The binder covers a patch of a CENP-V/GFA domain-containing protein from Gammaproteobacteria, where strands and neighbouring loops present hydrophobic side chains, exposed backbone and a short acidic stretch. All structures and binding effects described here are computed predictions, and none has been measured.

Target sequence: MLNVGQCLCGRIRYAAGEFSARMAHCHCSMCRKFHGAAFATFGSARQDEFRWLAGGEEVKSYRAENGTRRLFCPHCGSSLAFISPAHEGTRIEVALGTLDTDIAQRPDAHIFVGAKANWVTLCDGLPRYSGERGSEPVD

The binder is a nanobody, numbered sequentially rather than by an antibody scheme, and starts as: DVQLQASGGGSVQAGGSLRLSCVASQNISGILLVGWYRQVPGSQRERVALIWGDLKDYAGSVEGRFTISRDNAKNSIYLQMNNLKPEDSAVYYCRAKKFVAYWGQGTQVTVSS

In silico complex, binder last:
């Protein structure tokens, strides 16, 4: 079963295969700035099961200092996905906020909570990590 | 707001066919995502087929047997179900989603072995 989504203006549309089971809410500063949001949540898909259905030639990429490529719509600004250099050619991280289809998976952690915005209160009871999943817990 | 009326269910022998219809109360030509779901009592609704723009996608269990279509002039969504199996027995729901999801009331499909 495919997962489908689009940018705000609808010019860029994609299909992705099954997301990996583990998902996290990422509070790192890059996610907060790239999405203009309190945090971002991603679904990891195989790149060979991901395709642009419309507007793929218009997708822009910003390469951060750590080599991560962040993909967005240049017309409306929607943040669509990122590709880490460690997973180039293998996986793409889809911004779940751009999905049009429901998913069965649920995030199971907050990561990089050391960069959490001070105006956000977390009440969902999920584990909170200072860095990646399994790093020093934060209470 | 948008109301969906599902019909075309019934009882059929294994190997038979049914065509489900779903008529919307309003023009749905601008809605990119339409589909059919099914539910067996005690289970979650599962996606059977969708249309998203020009894309059609099917659950693996029905691929090659079911065909989703839409007729925007009639504000209708269809599911042609061929070579039906007892495991296809369920309540079938149509769905249309733009900013919110709208659901049909469901139509029962019963396939006898």
């Amino acid at each position: 079963m495919l997962n489908v989504g689009q940018c705000l203006c609808g010019r860029i549309r994609y299909a992705a295969g099954e997301f990996s089971a583990r998902m996290a809410h990422c509070h790192c500063s890059m996610c907060r700035k790239f999405h203009g949001a309190a945090f971002a949540t991603f679904g990891s898909a195989r790149q060979d099961e991901f395709r642009w259905l419309a507007g793929g030639e218009e997708v822009k990429s910003y390469r951060a200092e750590n080599g991560t490529r962040r993909l967005f719509c240049p017309h409306c600004g929607s943040s669509l996905a990122f590709i880490s250099p460690a997973h180039e050619g293998t996986r793409i991280e889809v911004a779940l906020g751009t999905l049009d289809t429901d998913i069965a998976q649920r995030p199971d952690a907050h990561i990089f909570v050391g960069a959490k915005a001070n105006w956000v209160t977390l009440c969902d009871g999920l584990p909170r990590y200072s860095g990646e999943r399994g790093s020093e817990p934060v209470d | 707001d948008v109301q969906l009326q599902a019909s075309g269910g019934g009882s059929v022998q294994a190997g038979g066919s049914l065509r489900l219809s779903c008529v919307a109360s309003q023009n749905i030509s601008g809605i990119l995502l339409v589909g059919w779901y099914r539910q067996v009592p005690g289970s979650q609704r599962e996606r059977v087929a969708l249309i998203w723009g020009d894309l059609k996608d099917y659950a693996g269990s029905v691929e090659g047997r079911f065909t989703i279509s839409r007729d925007n002039a009639k504000n209708s969504i269809y599911l042609q179900m061929n070579n039906l199996k007892p495991e296809d027995s369920a309540v079938y729901y149509c769905r249309a989603k733009k900013f919110v999801a709208y659901w049909g009331q469901g139509t029962q499909v019963t396939v006898s072995s």

Initially, the binder's W52 in CDR2 lies across target V4, G5, Q6, R13, L53 and D100, with binder L55 against target L2 and L53. Binder R47 and D57 hydrogen bond to the target's L2 backbone. In CDR1, L32 meets target R13 and L33 meets target D100 and T101, while R95 and K97 in CDR3 form salt bridges with target D102.

## Design 1

Q: What does G30→D do in the binder's CDR1?

A: Predicted affinity is essentially unchanged, so the start remains the running best. Neither residue holds a contact with the target. Binder K97 loses its salt bridge to target D102 at no evident cost.

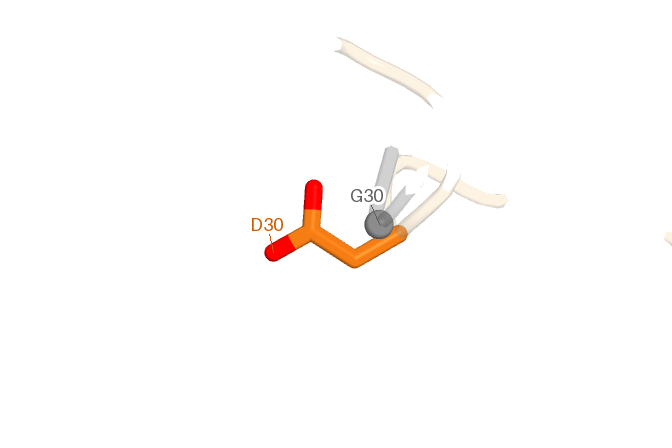
G30→D, with old in gray and new in orange; target residues, blue in these close-ups, are too distant to appear here. Each close-up shows one of several predicted models, with close polar atoms joined by dashes; some don't hold up in repeat predictions, and the text doesn't count them.

## Design 2

Q: How does the longer side chain of A59→M fare in CDR2?

A: It ties with the running best in silico and is not kept. Alanine only grazes target M1, whereas methionine rests against it, a contact that apparently adds little.

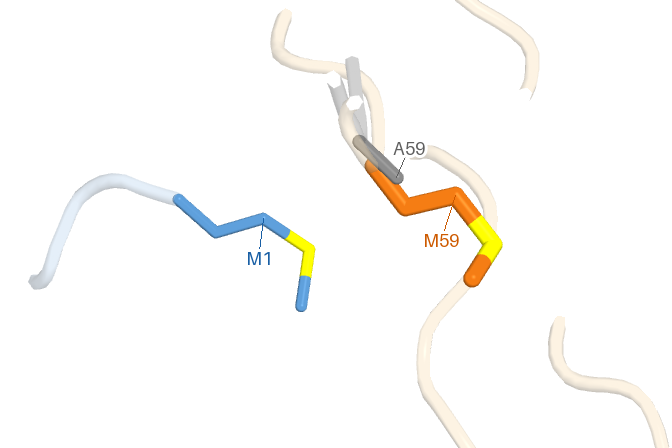
A59→M beside target M1.

## Design 3

Q: What follows from pairing L55→F with Y58→L in CDR2?

A: Predicted affinity falls. Beforehand, binder L55 sits against target L2 and L53, and Y58 brushes target M1. The variant cannot be placed reliably on the target. Phenylalanine may fit poorly where leucine sits, but either substitution could be responsible.

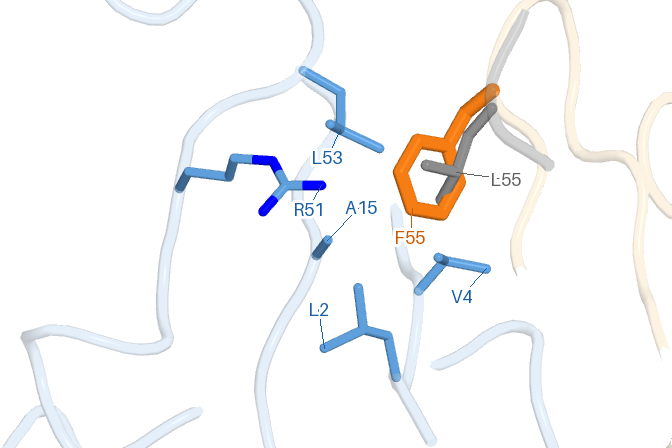
L55→F with target L2, V4, A15, R51 and L53.

## Design 4

Q: What happens with W52→S in CDR2 and R95→H in CDR3?

A: Predicted affinity stays about level, and neither is kept. Serine gives up tryptophan's broad footprint, touching target V4 and making a backbone hydrogen bond with R13. Histidine makes no lasting contact, and the salt bridges from binder positions 95 and 97 to target D102 disappear. The contacts do not explain why this costs so little.

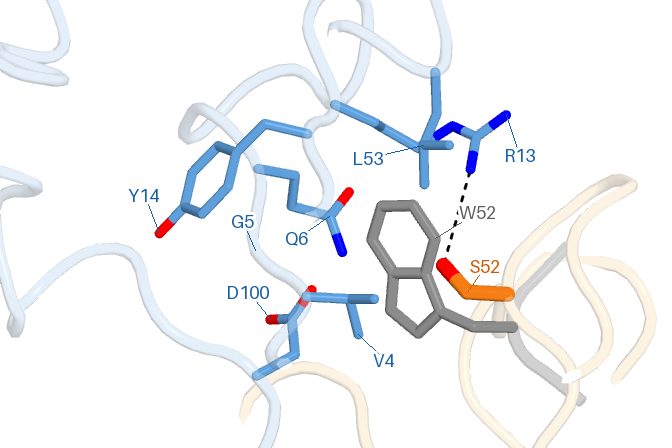
W52→S amid target residues including V4, R13, L53 and D100.

## Design 5

Q: What is the effect of L55→P alone in CDR2?

A: The design underperforms badly in silico. Leucine's contacts with target L2 and L53 give way to an uncertain binding arrangement. Proline has less reach and constrains the backbone, so it may both uncover these leucines and distort the binder's loop.

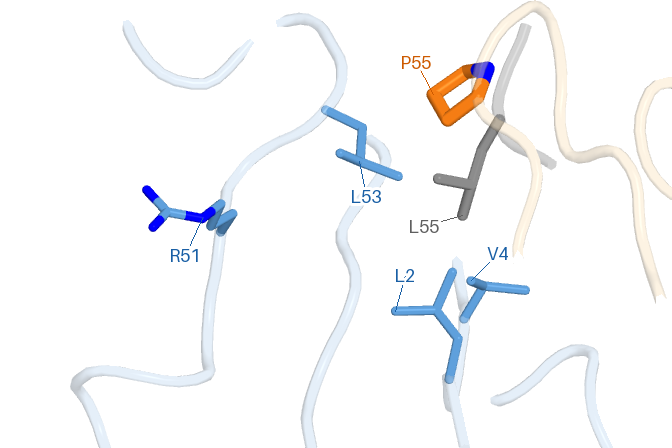
L55→P near target L2, V4, R51 and L53.

## Design 6

Q: How do I31→A in CDR1 and K98→R in CDR3 fare together?

A: Predicted affinity rises sharply, and both enter the running best. Neither old residue engages the target steadily, whereas A31 lightly touches target Q6 and R98 grazes target D100.

Elsewhere, binder L33 gains target V4, R47 gains target T101, and K97 moves its salt bridge from target D102 to D100. Binder L32 leaves target R13, and W52 loses its hydrogen bond to target D100. The smaller alanine may let the interface settle differently, although its share cannot be separated from arginine's.

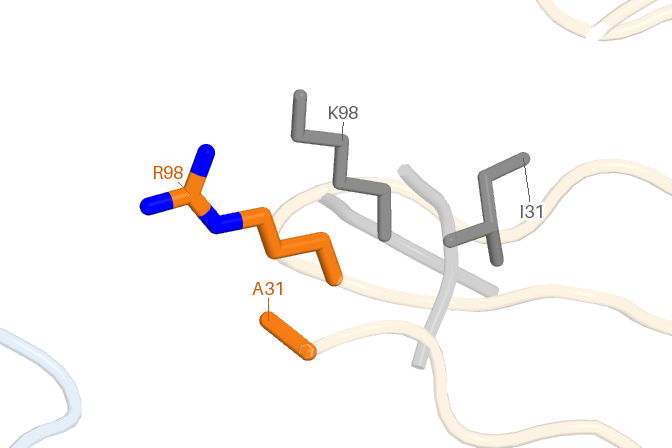
K98→R and I31→A, with no target residue near enough to draw.

## Design 7

Q: What comes of shortening a CDR1 side chain with L32→V?

A: It outperforms the running best in silico and is carried forward. Neither leucine nor valine now has a stable target contact here, but binder R98 gains a hydrogen bond to the backbone of target L8. The benefit seems indirect, perhaps arising from how the binder's loops sit together.

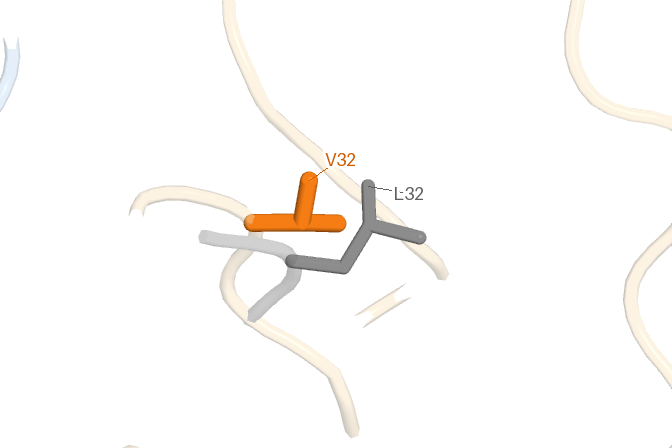
L32→V, with no target residue within drawing range.

## Design 8

Q: What do V34→L in CDR1 and W52→F in CDR2 do?

A: Predicted affinity rises, and both join the running best. Phenylalanine covers the same target residues as tryptophan: V4, G5, Q6, R13 and L53. Position 34 has no steady contact before or after. Binder L33 gains target T101, and R95 forms a salt bridge with target D102. A smaller ring may seat more neatly, or L34 may adjust the binder's own packing.

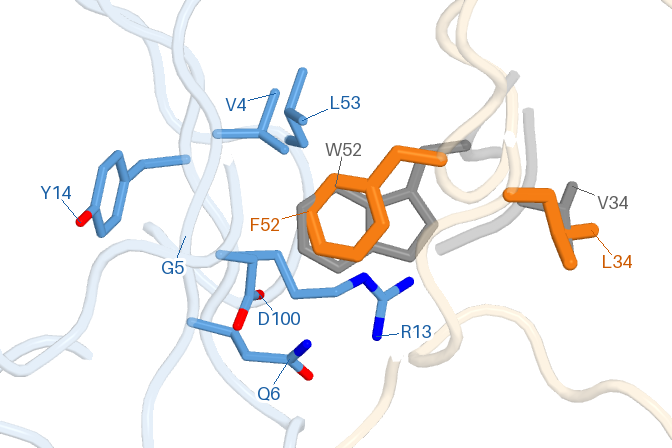
W52→F and V34→L, with target residues including V4, G5, Q6, R13 and L53.

## Design 9

Q: What happens when L33→K puts a positive charge in CDR1?

A: Predicted affinity falls steeply. Leucine lies against target V4, D100 and T101, while the lysine variant has no dependable placement. Although D100 is acidic, this spot seems to favor nonpolar packing, and partly burying a charge may be costly.

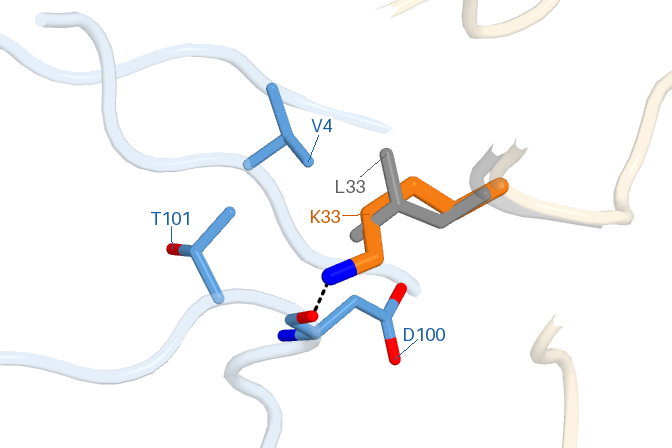
L33→K beside target V4, D100 and T101.

## Design 10

Q: How does the binder respond to A31→I in CDR1 with F52→Y in CDR2?

A: It underperforms by a wide margin in silico. In the running best, A31 makes a backbone hydrogen bond with target Q6, which isoleucine loses. Tyrosine adds hydrogen bonds to target D100 and the G5 backbone but leaves Q6.

Binder A59 gains target M1, while L33 loses target V4 and T101 and R98 loses its bond to target L8. The new polar contacts apparently cannot make up for the disturbed interface.

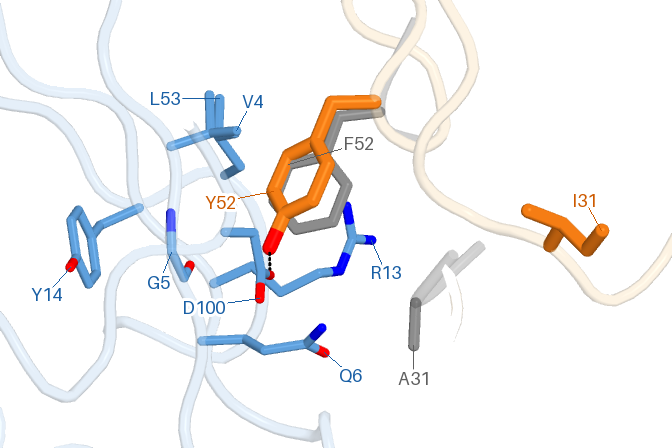
F52→Y and A31→I, with target residues including G5, Q6 and D100.

## Design 11

Q: What results from L33→Q in CDR1 and R98→T in CDR3?

A: There is a large fall in predicted affinity. Glutamine loses target V4 and only skims D100 and T101, and the short threonine lacks arginine's bond to the target's L8 backbone. Binder A31 loses its bond to target Q6, and F99 comes off target L8. New contacts of binder L50 with target V4 and F52 with target D100 do not appear to compensate.

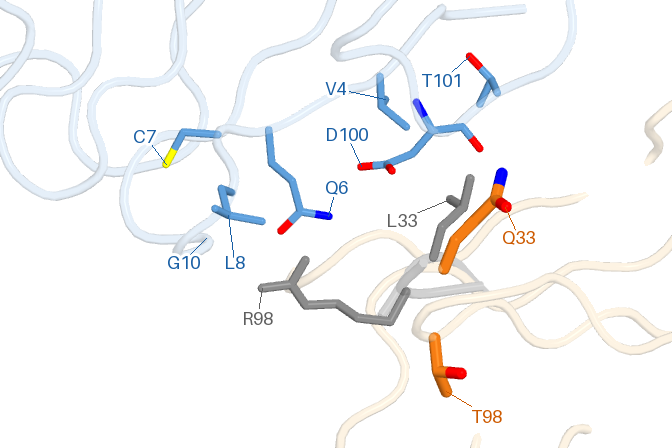
L33→Q and R98→T, with target residues including V4, L8, D100 and T101.

## Design 12

Q: What if L33→Q is instead paired with F99→L in CDR3?

A: The pair underperforms the running best in silico. Leucine keeps phenylalanine's contact with target L8, but glutamine holds only target D100, losing V4 and T101. Binder L50 gains target V4, and R95 loses its salt bridge to target D102. Together with designs 9 and 11, this suggests that position 33 needs a hydrophobic side chain.

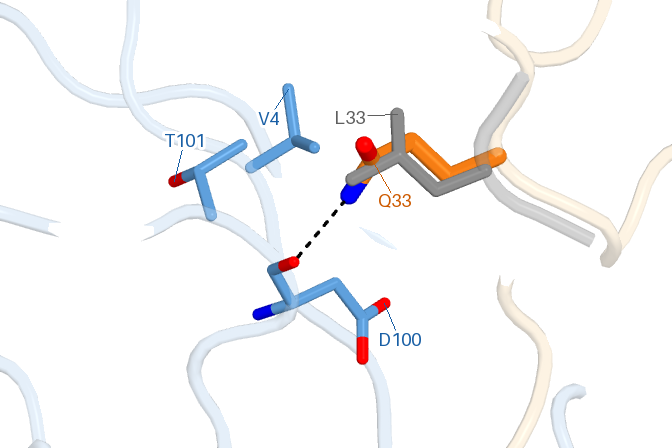
L33→Q next to target V4, D100 and T101.

## Design 13

Q: Where do A31→I in CDR1 and K56→I in CDR2 lead?

A: Predicted affinity falls a long way. Position 56 has no steady target contact in either form, while I31 again loses the bond to target Q6. Binder L33 leaves target V4 and T101, and D57 leaves target M1, though V32 gains target R13 and L50 gains target V4. The resemblance to design 10 suggests that bulk at 31 displaces CDR1.

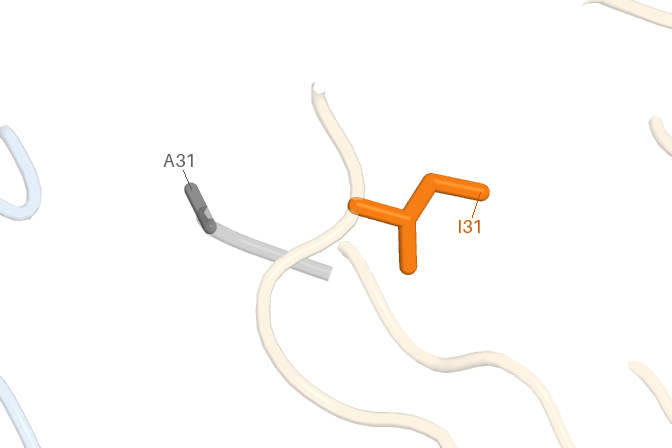
A31→I, with the old binder laid onto the new pose and no target residue close enough to show.

## Design 14

Q: What does an aromatic ring do in CDR2 with L50→Y?

A: Predicted affinity falls. Leucine only brushes target L2 and T101, whereas tyrosine presses against M1 and V4 and hydrogen bonds to the L2 backbone. However, binder R47 loses its own bond to that backbone, and D57 stops packing against target L2. Tyrosine seems to crowd out neighbours that already serve this site.

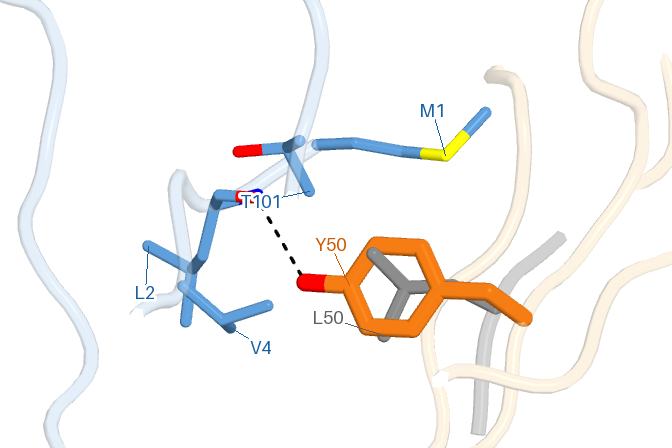
L50→Y among target M1, L2, V4 and T101.

## Design 15

Q: How do the CDR2 substitutions F52→L and L55→I perform?

A: They underperform in silico. L52 retains only target V4 from the ring's footprint, and I55 keeps target L53 but loses L2. Both positions remain hydrophobic, so shape and reach probably matter as well.

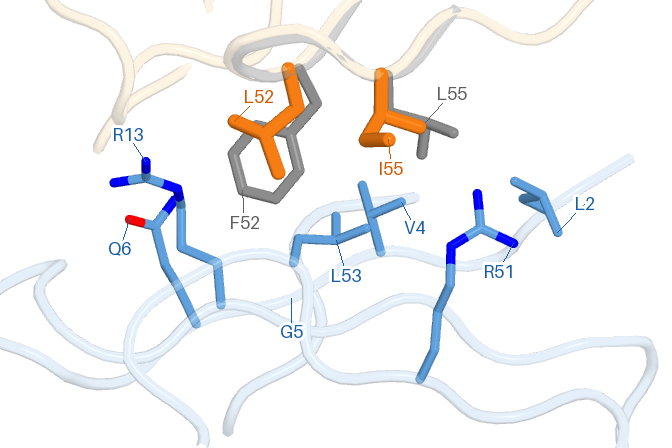
F52→L and L55→I, with target residues including L2, V4, R13 and L53.

## Design 16

Q: What is the outcome of L50→M with F52→N, both in CDR2?

A: Predicted affinity falls sharply. Methionine trades leucine's glancing contacts for packing against target V4. Asparagine touches V4 and hydrogen bonds to target R13, but abandons G5, Q6 and L53. Binder A31, L33 and R98 also lose their respective links to target Q6, V4 and L8. The ring may help seat these loops, although methionine could contribute to the loss.

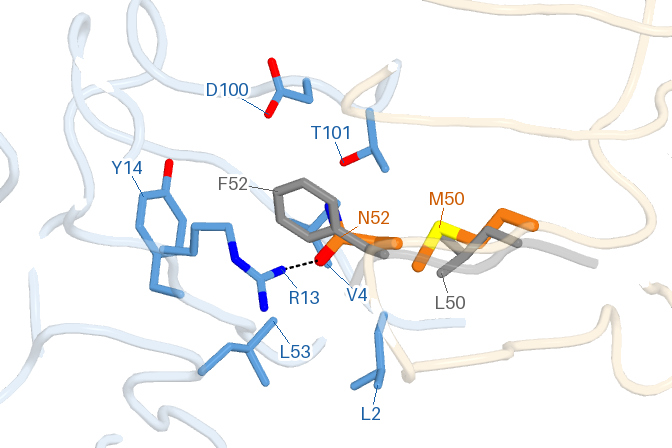
F52→N and L50→M, with target residues including V4, R13 and L53.

## Design 17

Q: What do F52→W and L55→G do together in CDR2?

A: The design heavily underperforms in silico. No trustworthy arrangement emerges, so the new contacts are unknown. Tryptophan covers the same strand surface as phenylalanine in earlier designs, which casts more suspicion on glycine: it offers no side chain to target L2 and L53 and may loosen the loop.

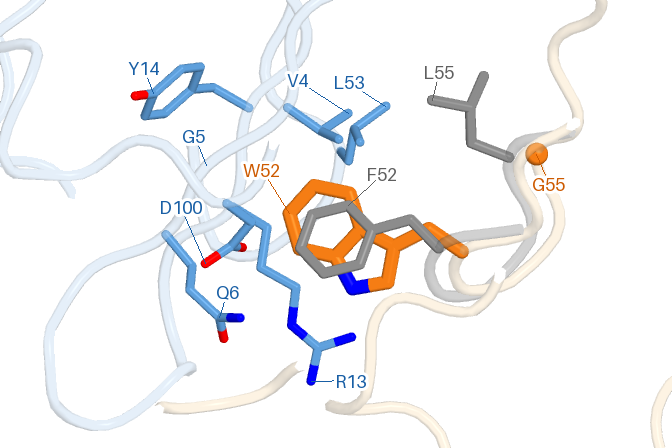
F52→W and L55→G, with target residues including V4, Q6, R13 and L53.

## Design 18

Q: How does F52→Y fare alongside D57→T in CDR2?

A: Predicted affinity falls far below that of the running best. Tyrosine adds hydrogen bonds to target Q6, D100 and the G5 backbone. Threonine keeps target M1 but loses aspartate's packing and backbone hydrogen bond at target L2, and binder R47 loses its bond there too. D57 may help position R47, although tyrosine, also present in design 10, may share the blame.

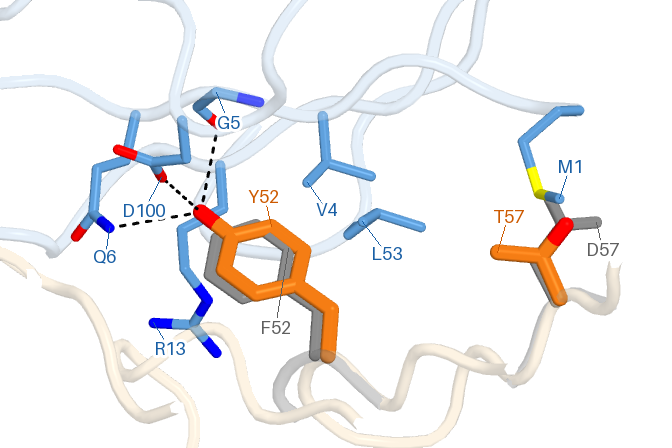
F52→Y and D57→T, with target residues including M1, G5, Q6 and D100.

## What this target wants

The overall best is design 8, which carries I31→A, L32→V, V34→L, W52→F and K98→R. Its interface is confidently modelled, and its predicted affinity is far above that of the start.

Final sequence: DVQLQASGGGSVQAGGSLRLSCVASQNISGAVLLGWYRQVPGSQRERVALIFGDLKDYAGSVEGRFTISRDNAKNSIYLQMNNLKPEDSAVYYCRAKRFVAYWGQGTQVTVSS

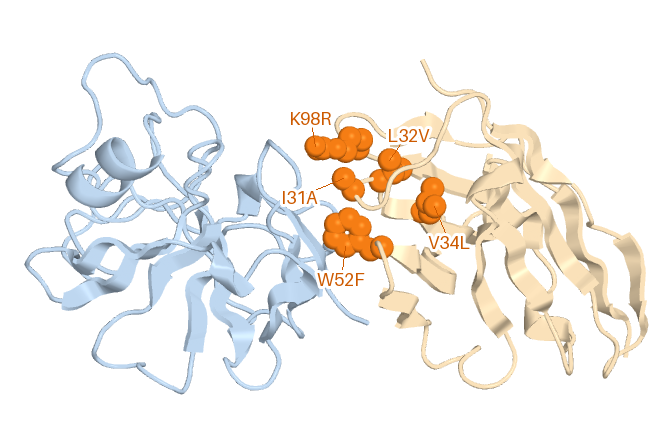
The final complex, with the target pale blue, the binder pale orange and side chains that differ from the start as orange spheres.

The predictions favor a hydrophobic centre: binder F52 across target V4, G5, Q6, R13 and L53, binder L55 against target L2 and L53, and binder L33 against target V4, D100 and T101. The case for a plain aromatic ring at 52 rests on paired substitutions, and serine is tolerated there in design 4, so the preference may depend on its surroundings.

Around this centre, the predictions favor polar groups that meet the target's backbone: binder R47 and D57 at target L2, K97 at target D100, and R98 at target L8, which binder F99 also covers. Binder R95 pairs with target D102, though that bridge appears dispensable in the starting design. Small A31 hydrogen bonds with target Q6, and V32 seems to help indirectly.

The computed results argue against polar or charged residues at 33, replacing leucine at 55, and tyrosine at 50. Less directly, they also disfavor bulk at 31, tyrosine at 52 and threonine at 57. Extra hydrogen bonds bring no predicted gain when the surrounding contacts are lost in exchange.